# Nanobody edits against an excisionase

The target is an excisionase from Gammaproteobacteria.

Target sequence: MTTIIMLTPNDWVSEEVLIAISGLSESMIRHARRSSWLEGREYRYVSADMNPKDNCRIMYHRASIDIWVTKQRPAVKRRISPKFCLNDIPVQ

Starting nanobody, numbered sequentially along the chain: QVQLVESGGGVVQTGDSLMLSCTVSGHTFPIKTMGWFRQTPRKQREFVAAIIVSKNILIYGNSVKGRFTVSRDNAKNMVYLRMNSLKPEDTAVYFCAVVLYIGDSDDYYGSERYWGQGTQVTVSS

Modelled complex:
Amino acid sequence: MTTIIMLTPNDWVSEEVLIAISGLSESMIRHARRSSWLEGREYRYVSADMNPKDNCRIMYHRASIDIWVTKQRPAVKRRISPKFCLNDIPVQ
Amino acid sequence: QVQLVESGGGVVQTGDSLMLSCTVSGHTFPIKTMGWFRQTPRKQREFVAAIIVSKNILIYGNSVKGRFTVSRDNAKNMVYLRMNSLKPEDTAVYFCAVVLYIGDSDDYYGSERYWGQGTQVTVSS
């Protein structure tokens, strides 16, 4: 059975769909929830009884996340030690 | 070495149809997601369409409005994008993209997104 999703900007999507349609990784999504995103704006917990707990399924708002990306500050140029190669910096 | 090879791009006229294809090889883990993005020189990369393979979920961006169809060939690890009713606004470099499973189900997925080199589609008015 085939399921078809036609995205709109105001859609709330699962994490799986968000990852499929964006460049965001699982780890970035988790970090953003803890640091940059607000419950009710970029994400919300959902449950069938309308009383979700923080271990329930999470849904993500596409338009709010798109806005968050467009509002990123320009990258800060780092002072790079000659002894420390660029391959090592972005992983930590 | 994961390799993504796109083909099928070219120059066509408004209203024409075109089909892009992408072959995925060199991977050791199953493919989770196969899809298509596009980019013009002055804009961020835009989502076009994707398949979540295990659930056979087809996802389309709002700009394609039922004109595009994504599909795949299970046996050949290929993904296709059929583009109908092409408009000059569809002119872009189209990139194939995949997400591979990594580790077991508790660790990570989507952290290994791979991109093709891109294929140019130009729609003349």

All structures and binding effects described here are computed, not measured in a laboratory.

1. What happens on editing the binder's asparagine 56 to leucine and leucine 58 to methionine in CDR2, and arginine 113 to isoleucine in CDR3? The variant is predicted to bind worse than the starting design, which stays the baseline. In that design, Asn56 hydrogen-bonds to the target's Thr2, Leu58 rests against its Thr2 and Ile4, and Arg113 hydrogen-bonds to its Ile19 backbone. Leucine and isoleucine cannot make side-chain hydrogen bonds, which may matter, but the variant has no reliable pose to inspect.

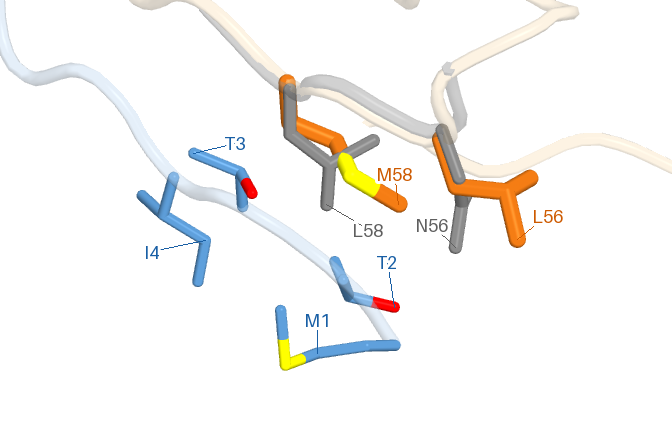
Leucine 58 to methionine and asparagine 56 to leucine on the earlier pose near target Met1 to Ile4, with old side chains gray, new ones orange and target residues blue. In every panel, a dashed line is a polar contact in that particular model; the text counts only contacts that most of the models share.

2. How do the CDR3 edits isoleucine 102 to valine, glycine 110 to aspartate and serine 111 to threonine fare? Predicted affinity increases, and the variant becomes the baseline. None of these positions held the target steadily before, and Val102 still does not. Asp110 now hydrogen-bonds to the target's Ser27 and to the backbone of Glu26 and Ser27, while Thr111 lies against Glu26 and bonds to its backbone. These additions plausibly outweigh the repulsion between Asp110 and the target's acidic Glu26.

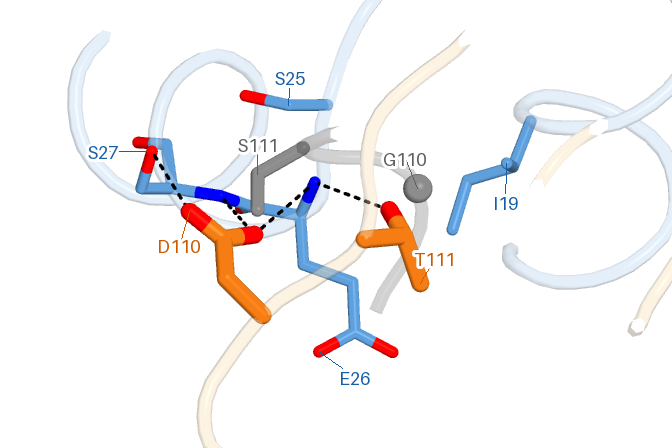
Glycine 110 to aspartate and serine 111 to threonine near target Ile19 and Ser25 to Ser27, with the old binder on the new pose.

3. What follows from serine 54 to tyrosine and leucine 58 to proline in CDR2, with aspartate 110 to glutamate and arginine 113 to serine in CDR3? A large loss is predicted, and the baseline stands. No dependable pose emerges. The binder's Leu58 makes backbone hydrogen bonds with the target's Thr3 and Ile5, as paired strands do. Proline lacks the amide hydrogen for such pairing, making it a likely suspect, though the other edits may contribute.

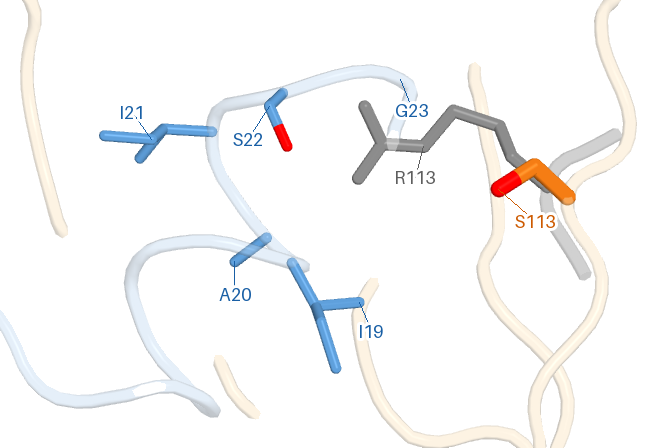
Arginine 113 to serine on the earlier pose, near target Ile19 to Gly23.

4. What about lysine 32 to valine in CDR1, with valine 102 to isoleucine, tyrosine 108 to aspartate and aspartate 110 to glycine in CDR3? This variant scores below the baseline and is dropped. Gly110 only grazes the target's Ser25, leaving the hydrogen bonds of Asp110 unreplaced, and the binder's Thr111 stops nestling against the target's Glu26. The other edited positions had little or no contact, so the missing aspartate is the likeliest cause.

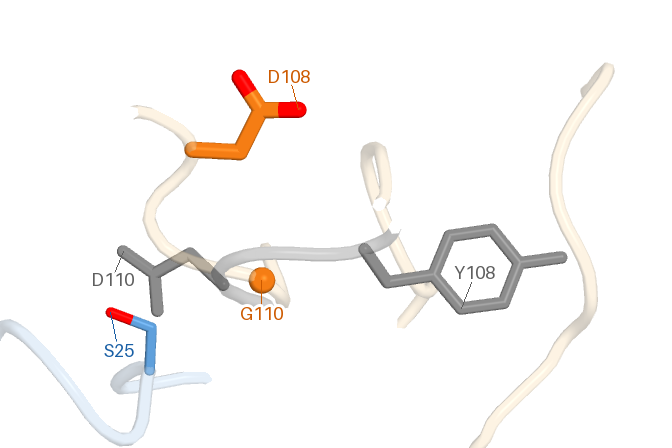
Aspartate 110 to glycine and tyrosine 108 to aspartate, with target Ser25 and the old binder on the new pose.

5. Do asparagine 56 to lysine in CDR2 and arginine 113 to valine in CDR3 change the picture? The predicted effect is negative, so neither is kept. The variant's placement is uncertain. Long, charged lysine may be unable to copy the bond from Asn56 to the target's Thr2, and valine cannot reach out as Arg113 did to the backbone of the target's Ile19 and Ala20.

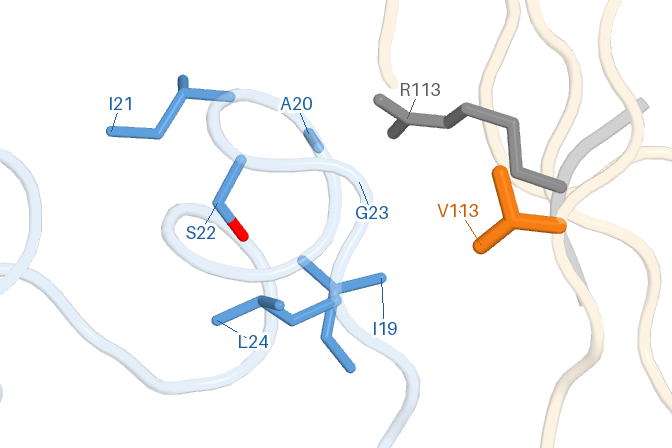
Arginine 113 to valine near target Ile19 to Leu24.

6. What comes of lysine 32 to tyrosine and threonine 33 to serine, both in CDR1? The variant is predicted to bind better and becomes the baseline. Lys32 only brushed the target's Glu16, whereas Tyr32 hydrogen-bonds to its backbone and lies against both Glu16 and Ile19. A broad ring with a polar tip seems to suit this partly charged, partly greasy helix. The smaller Ser33 draws back from the target's Ala20, which the binder's Ile52 now contacts.

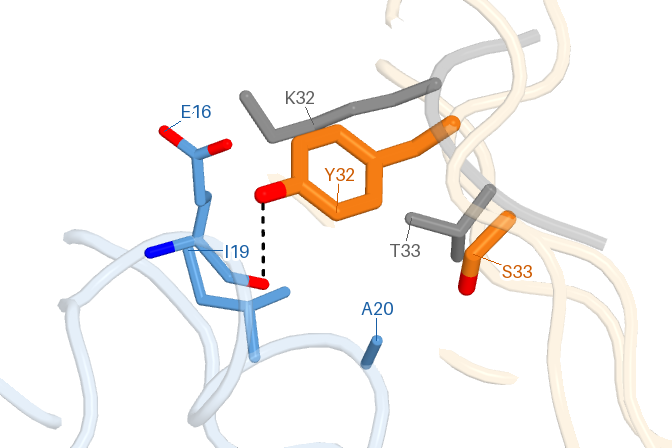
Lysine 32 to tyrosine and threonine 33 to serine near target Glu16, Ile19 and Ala20.

7. How does the binder respond to isoleucine 52 to proline and leucine 58 to aspartate in CDR2, with tyrosine 109 to phenylalanine and arginine 113 to lysine in CDR3? Predicted affinity decreases sharply, and the baseline is unchanged. Without a trustworthy pose, the cause is open. Ile52 covered the target's Glu16, Val17 and Ala20, and proline could distort that part of the binder. Asp58 would put a charge beside the target's hydrophobic Ile4.

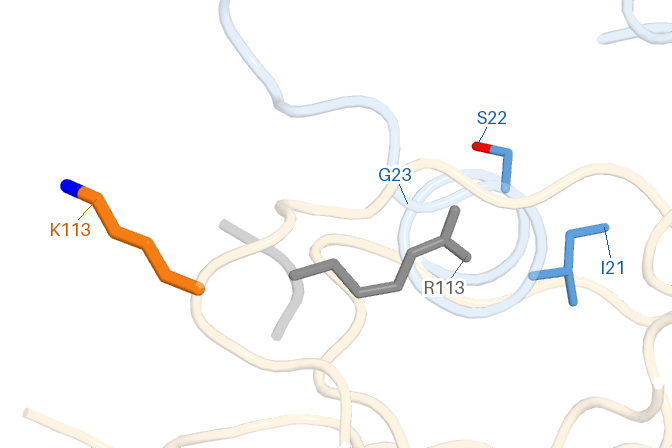
Arginine 113 to lysine on the earlier pose, near target Ile21 to Gly23.

8. What is the effect of lysine 55 to histidine in CDR2 and aspartate 110 to arginine in CDR3? It is a predicted loss, and both edits are discarded. Lys55 formed a salt bridge with the target's Glu16, which the shorter, mostly neutral histidine hardly reaches. Arginine might seem a good partner for the target's Glu26, but Arg110 instead leans on the target's Phe84 and gives up the aspartate's hydrogen bonds.

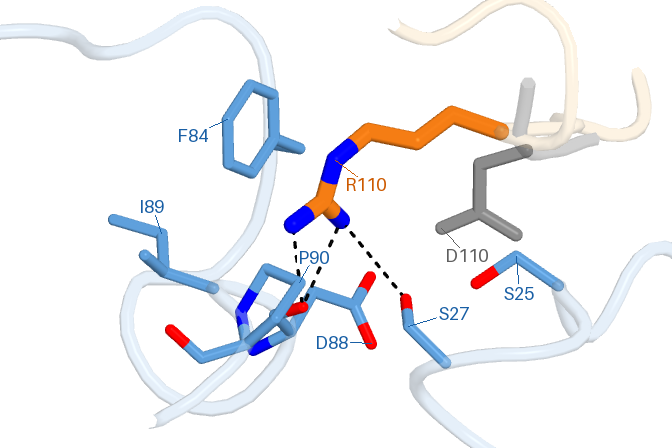
Aspartate 110 to arginine near target Ser25, Ser27, Phe84 and Asp88 to Pro90, with the old binder on the new pose.

9. Where do tyrosine 32 to histidine in CDR1, asparagine 56 to aspartate in CDR2 and tyrosine 108 to aspartate in CDR3 lead? Predicted affinity is about level, so the baseline stays. His32 loses the bond to the target's Glu16 backbone, but its ring covers Glu16, Ile19 and Ala20. Asp56, shaped like asparagine, keeps the bond to the target's Thr2. Asp108 gives up the tyrosine's hydrogen bond to the target's Arg30, while the binder's Arg113 regains backbone bonds to the target's Ile19 and Ala20. These shifts may cancel.

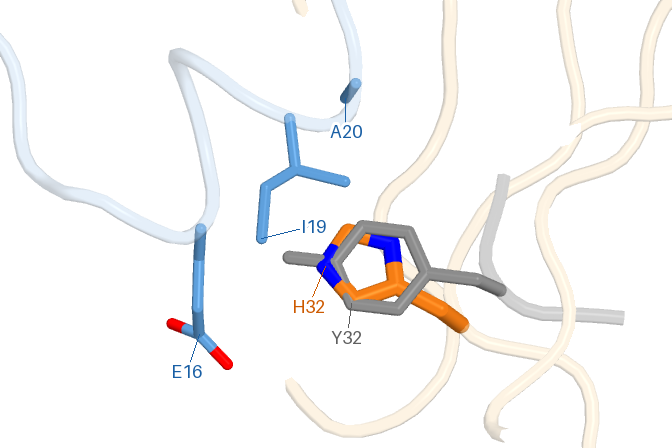
Tyrosine 32 to histidine near target Glu16, Ile19 and Ala20.

10. What do valine 99 to threonine and tyrosine 108 to isoleucine do in CDR3? The variant scores about even with the baseline and is not adopted. The binder's residue 99 skims the target's Ile19 either way. Ile108 loses the hydrogen bond to the target's Arg30, again suggesting that this bond is dispensable.

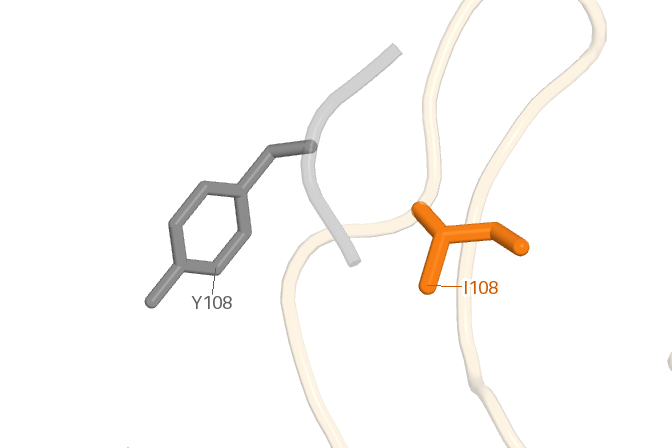
Tyrosine 108 to isoleucine, with the old binder on the new pose and no target residue close enough to draw.

11. What results from lysine 55 to glutamine and asparagine 56 to serine in CDR2, with threonine 111 to serine in CDR3? The variant is predicted to bind much worse and is set aside. Gln55 trades the salt bridge with the target's Glu16 for a hydrogen bond, and Ser56 no longer bonds to the target's Thr2. Ser111 loses threonine's close fit against the target's Ile19 and Glu26, and both it and Asp110 lose their bonds to the target's backbone. Modest chemical changes seem to add up.

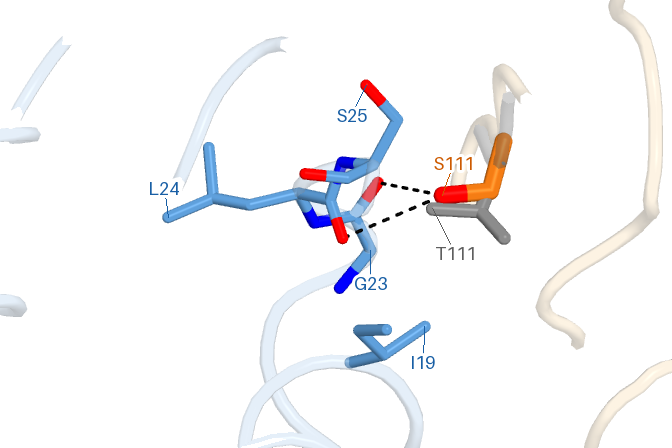
Threonine 111 to serine near target Ile19 and Gly23 to Ser25, with the old binder on the new pose.

12. What if tyrosine 32 goes to phenylalanine in CDR1, while CDR3 takes tyrosine 109 to leucine, aspartate 110 to tyrosine and threonine 111 to lysine? The variant scores far below the baseline, which is retained. It cannot be placed with confidence. Phe32 lacks tyrosine's hydrogen-bonding hydroxyl, and the bulky Tyr110 and Lys111 may not fit where short polar residues met the target's Glu26 and Ser27.

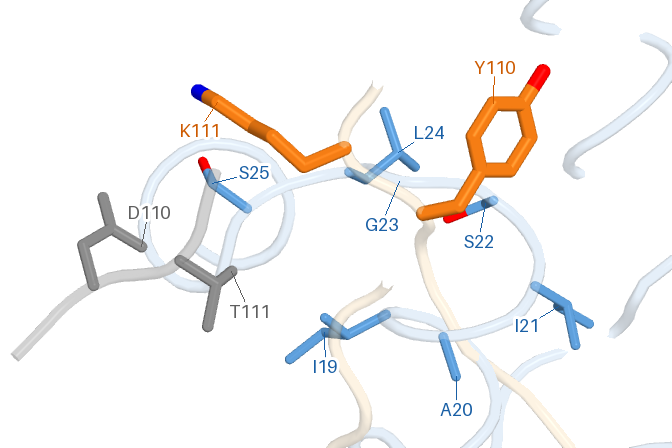
Aspartate 110 to tyrosine and threonine 111 to lysine on the earlier pose, near target Ile19 to Ser25.

13. How do tyrosine 32 to lysine in CDR1 and aspartate 110 to glycine in CDR3 compare? The predicted effect is strongly negative, and the baseline holds. Both edits restore starting residues. Lys32 touches the target's Glu16 but loses the backbone bond and the contact with Ile19, while Gly110 scarcely meets the target's Glu26. This supports Tyr32 and Asp110 as a pair without separating their contributions.

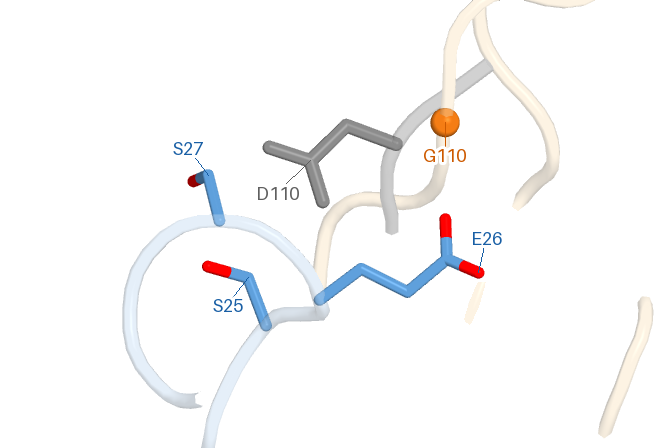
Aspartate 110 to glycine near target Ser25 to Ser27.

14. What happens with tyrosine 32 to asparagine in CDR1, plus valine 102 to isoleucine and tyrosine 108 to aspartate in CDR3? Predicted affinity decreases, so the edits are left behind. Asn32 makes no lasting contact where the ring lay on the target's Glu16 and Ile19. Position 102 remains out of contact, and Asp108 was tolerated in variant 9, so the lost ring is the probable cause.

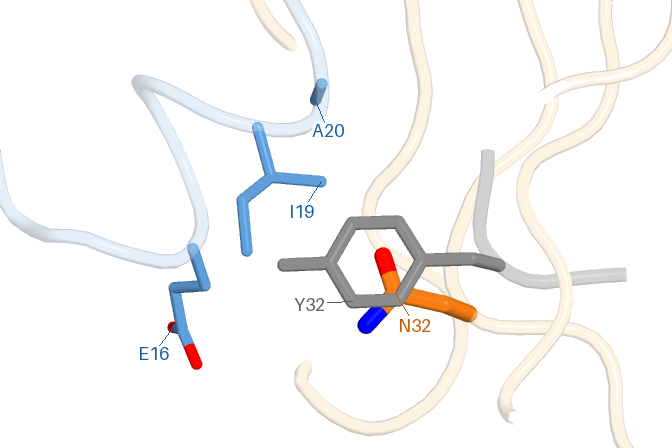
Tyrosine 32 to asparagine near target Glu16, Ile19 and Ala20.

15. What about tyrosine 32 to lysine and serine 33 to threonine in CDR1, with tyrosine 101 to aspartate and aspartate 110 to glycine in CDR3? A large predicted loss leaves the baseline in place. No clear pose is found. The variant repeats the edits of variant 13, which may suffice to explain the result, so it says little about the binder's Thr33 or Asp101.

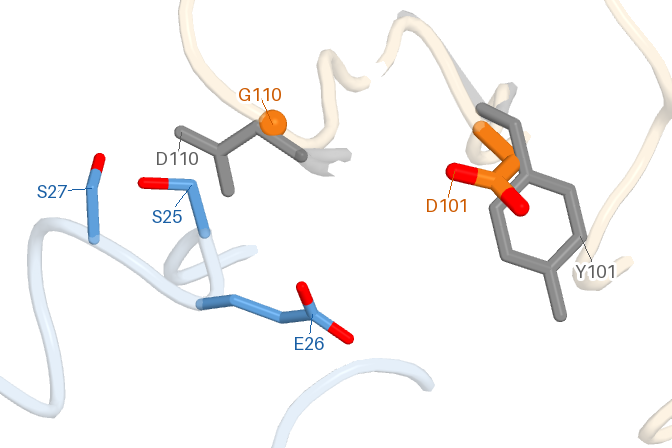
Aspartate 110 to glycine and tyrosine 101 to aspartate on the earlier pose, near target Ser25 to Ser27.

16. How do leucine 58 to aspartate in CDR2 and aspartate 110 to valine in CDR3 fare? The variant is predicted to bind far worse and is not kept. Its pose is unresolved, but both edits look mismatched: Asp58 brings charge to the target's Ile4, and Val110 offers no polar side chain to the target's Ser27.

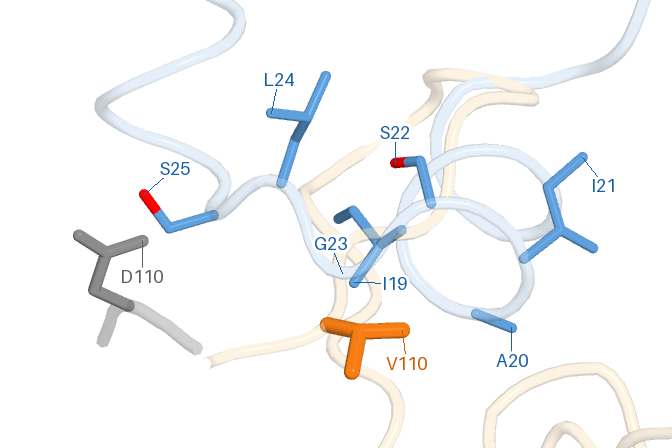
Aspartate 110 to valine on the earlier pose, near target Ile19 to Ser25.

17. What follows from the CDR3 edits glycine 103 to proline, aspartate 104 to threonine, tyrosine 108 to aspartate and arginine 113 to threonine? The predicted effect is positive, and this variant becomes the baseline. Pro103, Thr104 and Asp108 have no stable target contact. Thr113 stays against the target's Gly23 but loses arginine's bond to the Ser22 backbone, and the binder's Asn62 newly meets the target's Pro9. These contacts do not explain the gain well. Proline might stiffen the loop, but no edit is isolated.

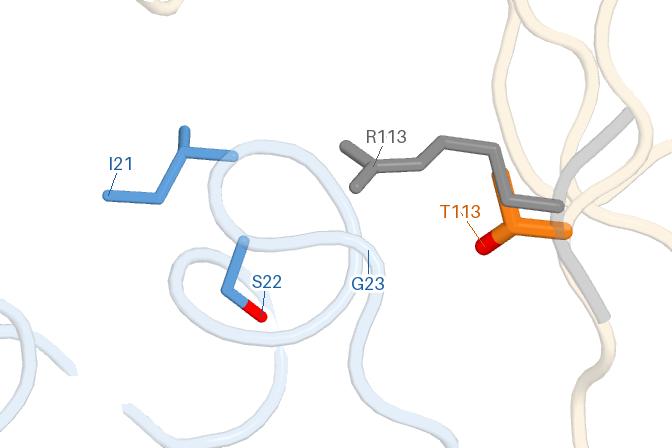
Arginine 113 to threonine near target Ile21 to Gly23.

The best design overall is variant 17, which also carries the edits of variants 2 and 6. It is predicted to bind far better than the starting design, with moderate confidence in the modelled interface.

Final sequence: QVQLVESGGGVVQTGDSLMLSCTVSGHTFPIYSMGWFRQTPRKQREFVAAIIVSKNILIYGNSVKGRFTVSRDNAKNMVYLRMNSLKPEDTAVYFCAVVLYVPTSDDDYDTETYWGQGTQVTVSS

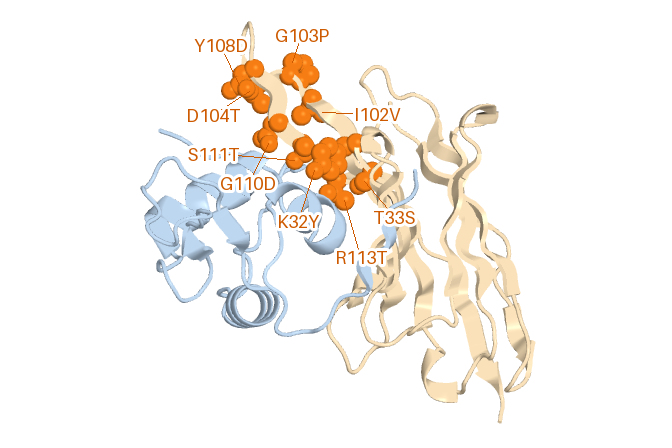
The final complex, with the target pale blue, the binder pale orange and side chains that differ from the start as orange spheres.

Against this target, the predictions favor a binder whose residues 56 to 60 run along the target's N-terminal strand, pairing backbones with Thr3, Ile5 and Leu7. On the binder, they favor asparagine or aspartate at 56 to bond with the target's Thr2, and leucine at 58 against its Ile4. The binder's hydrophobic Phe37, Phe47 and Ile59, never edited, cover the target's Ile21.

At the target's Glu16 to Ala20 helix, the predictions favor tyrosine or perhaps histidine at binder position 32, isoleucine at 52 and a salt-bridging lysine at 55. Around the target's Glu26 and Ser27, they favor the short, polar Asp110 and Thr111. Binder positions 108 and 113 appear more tolerant.

The predictions argue against proline or charge at binder position 58, losing the ring at 32, and replacing Asp110, even with a positive residue. Because every variant combined edits, each single-position preference remains an inference.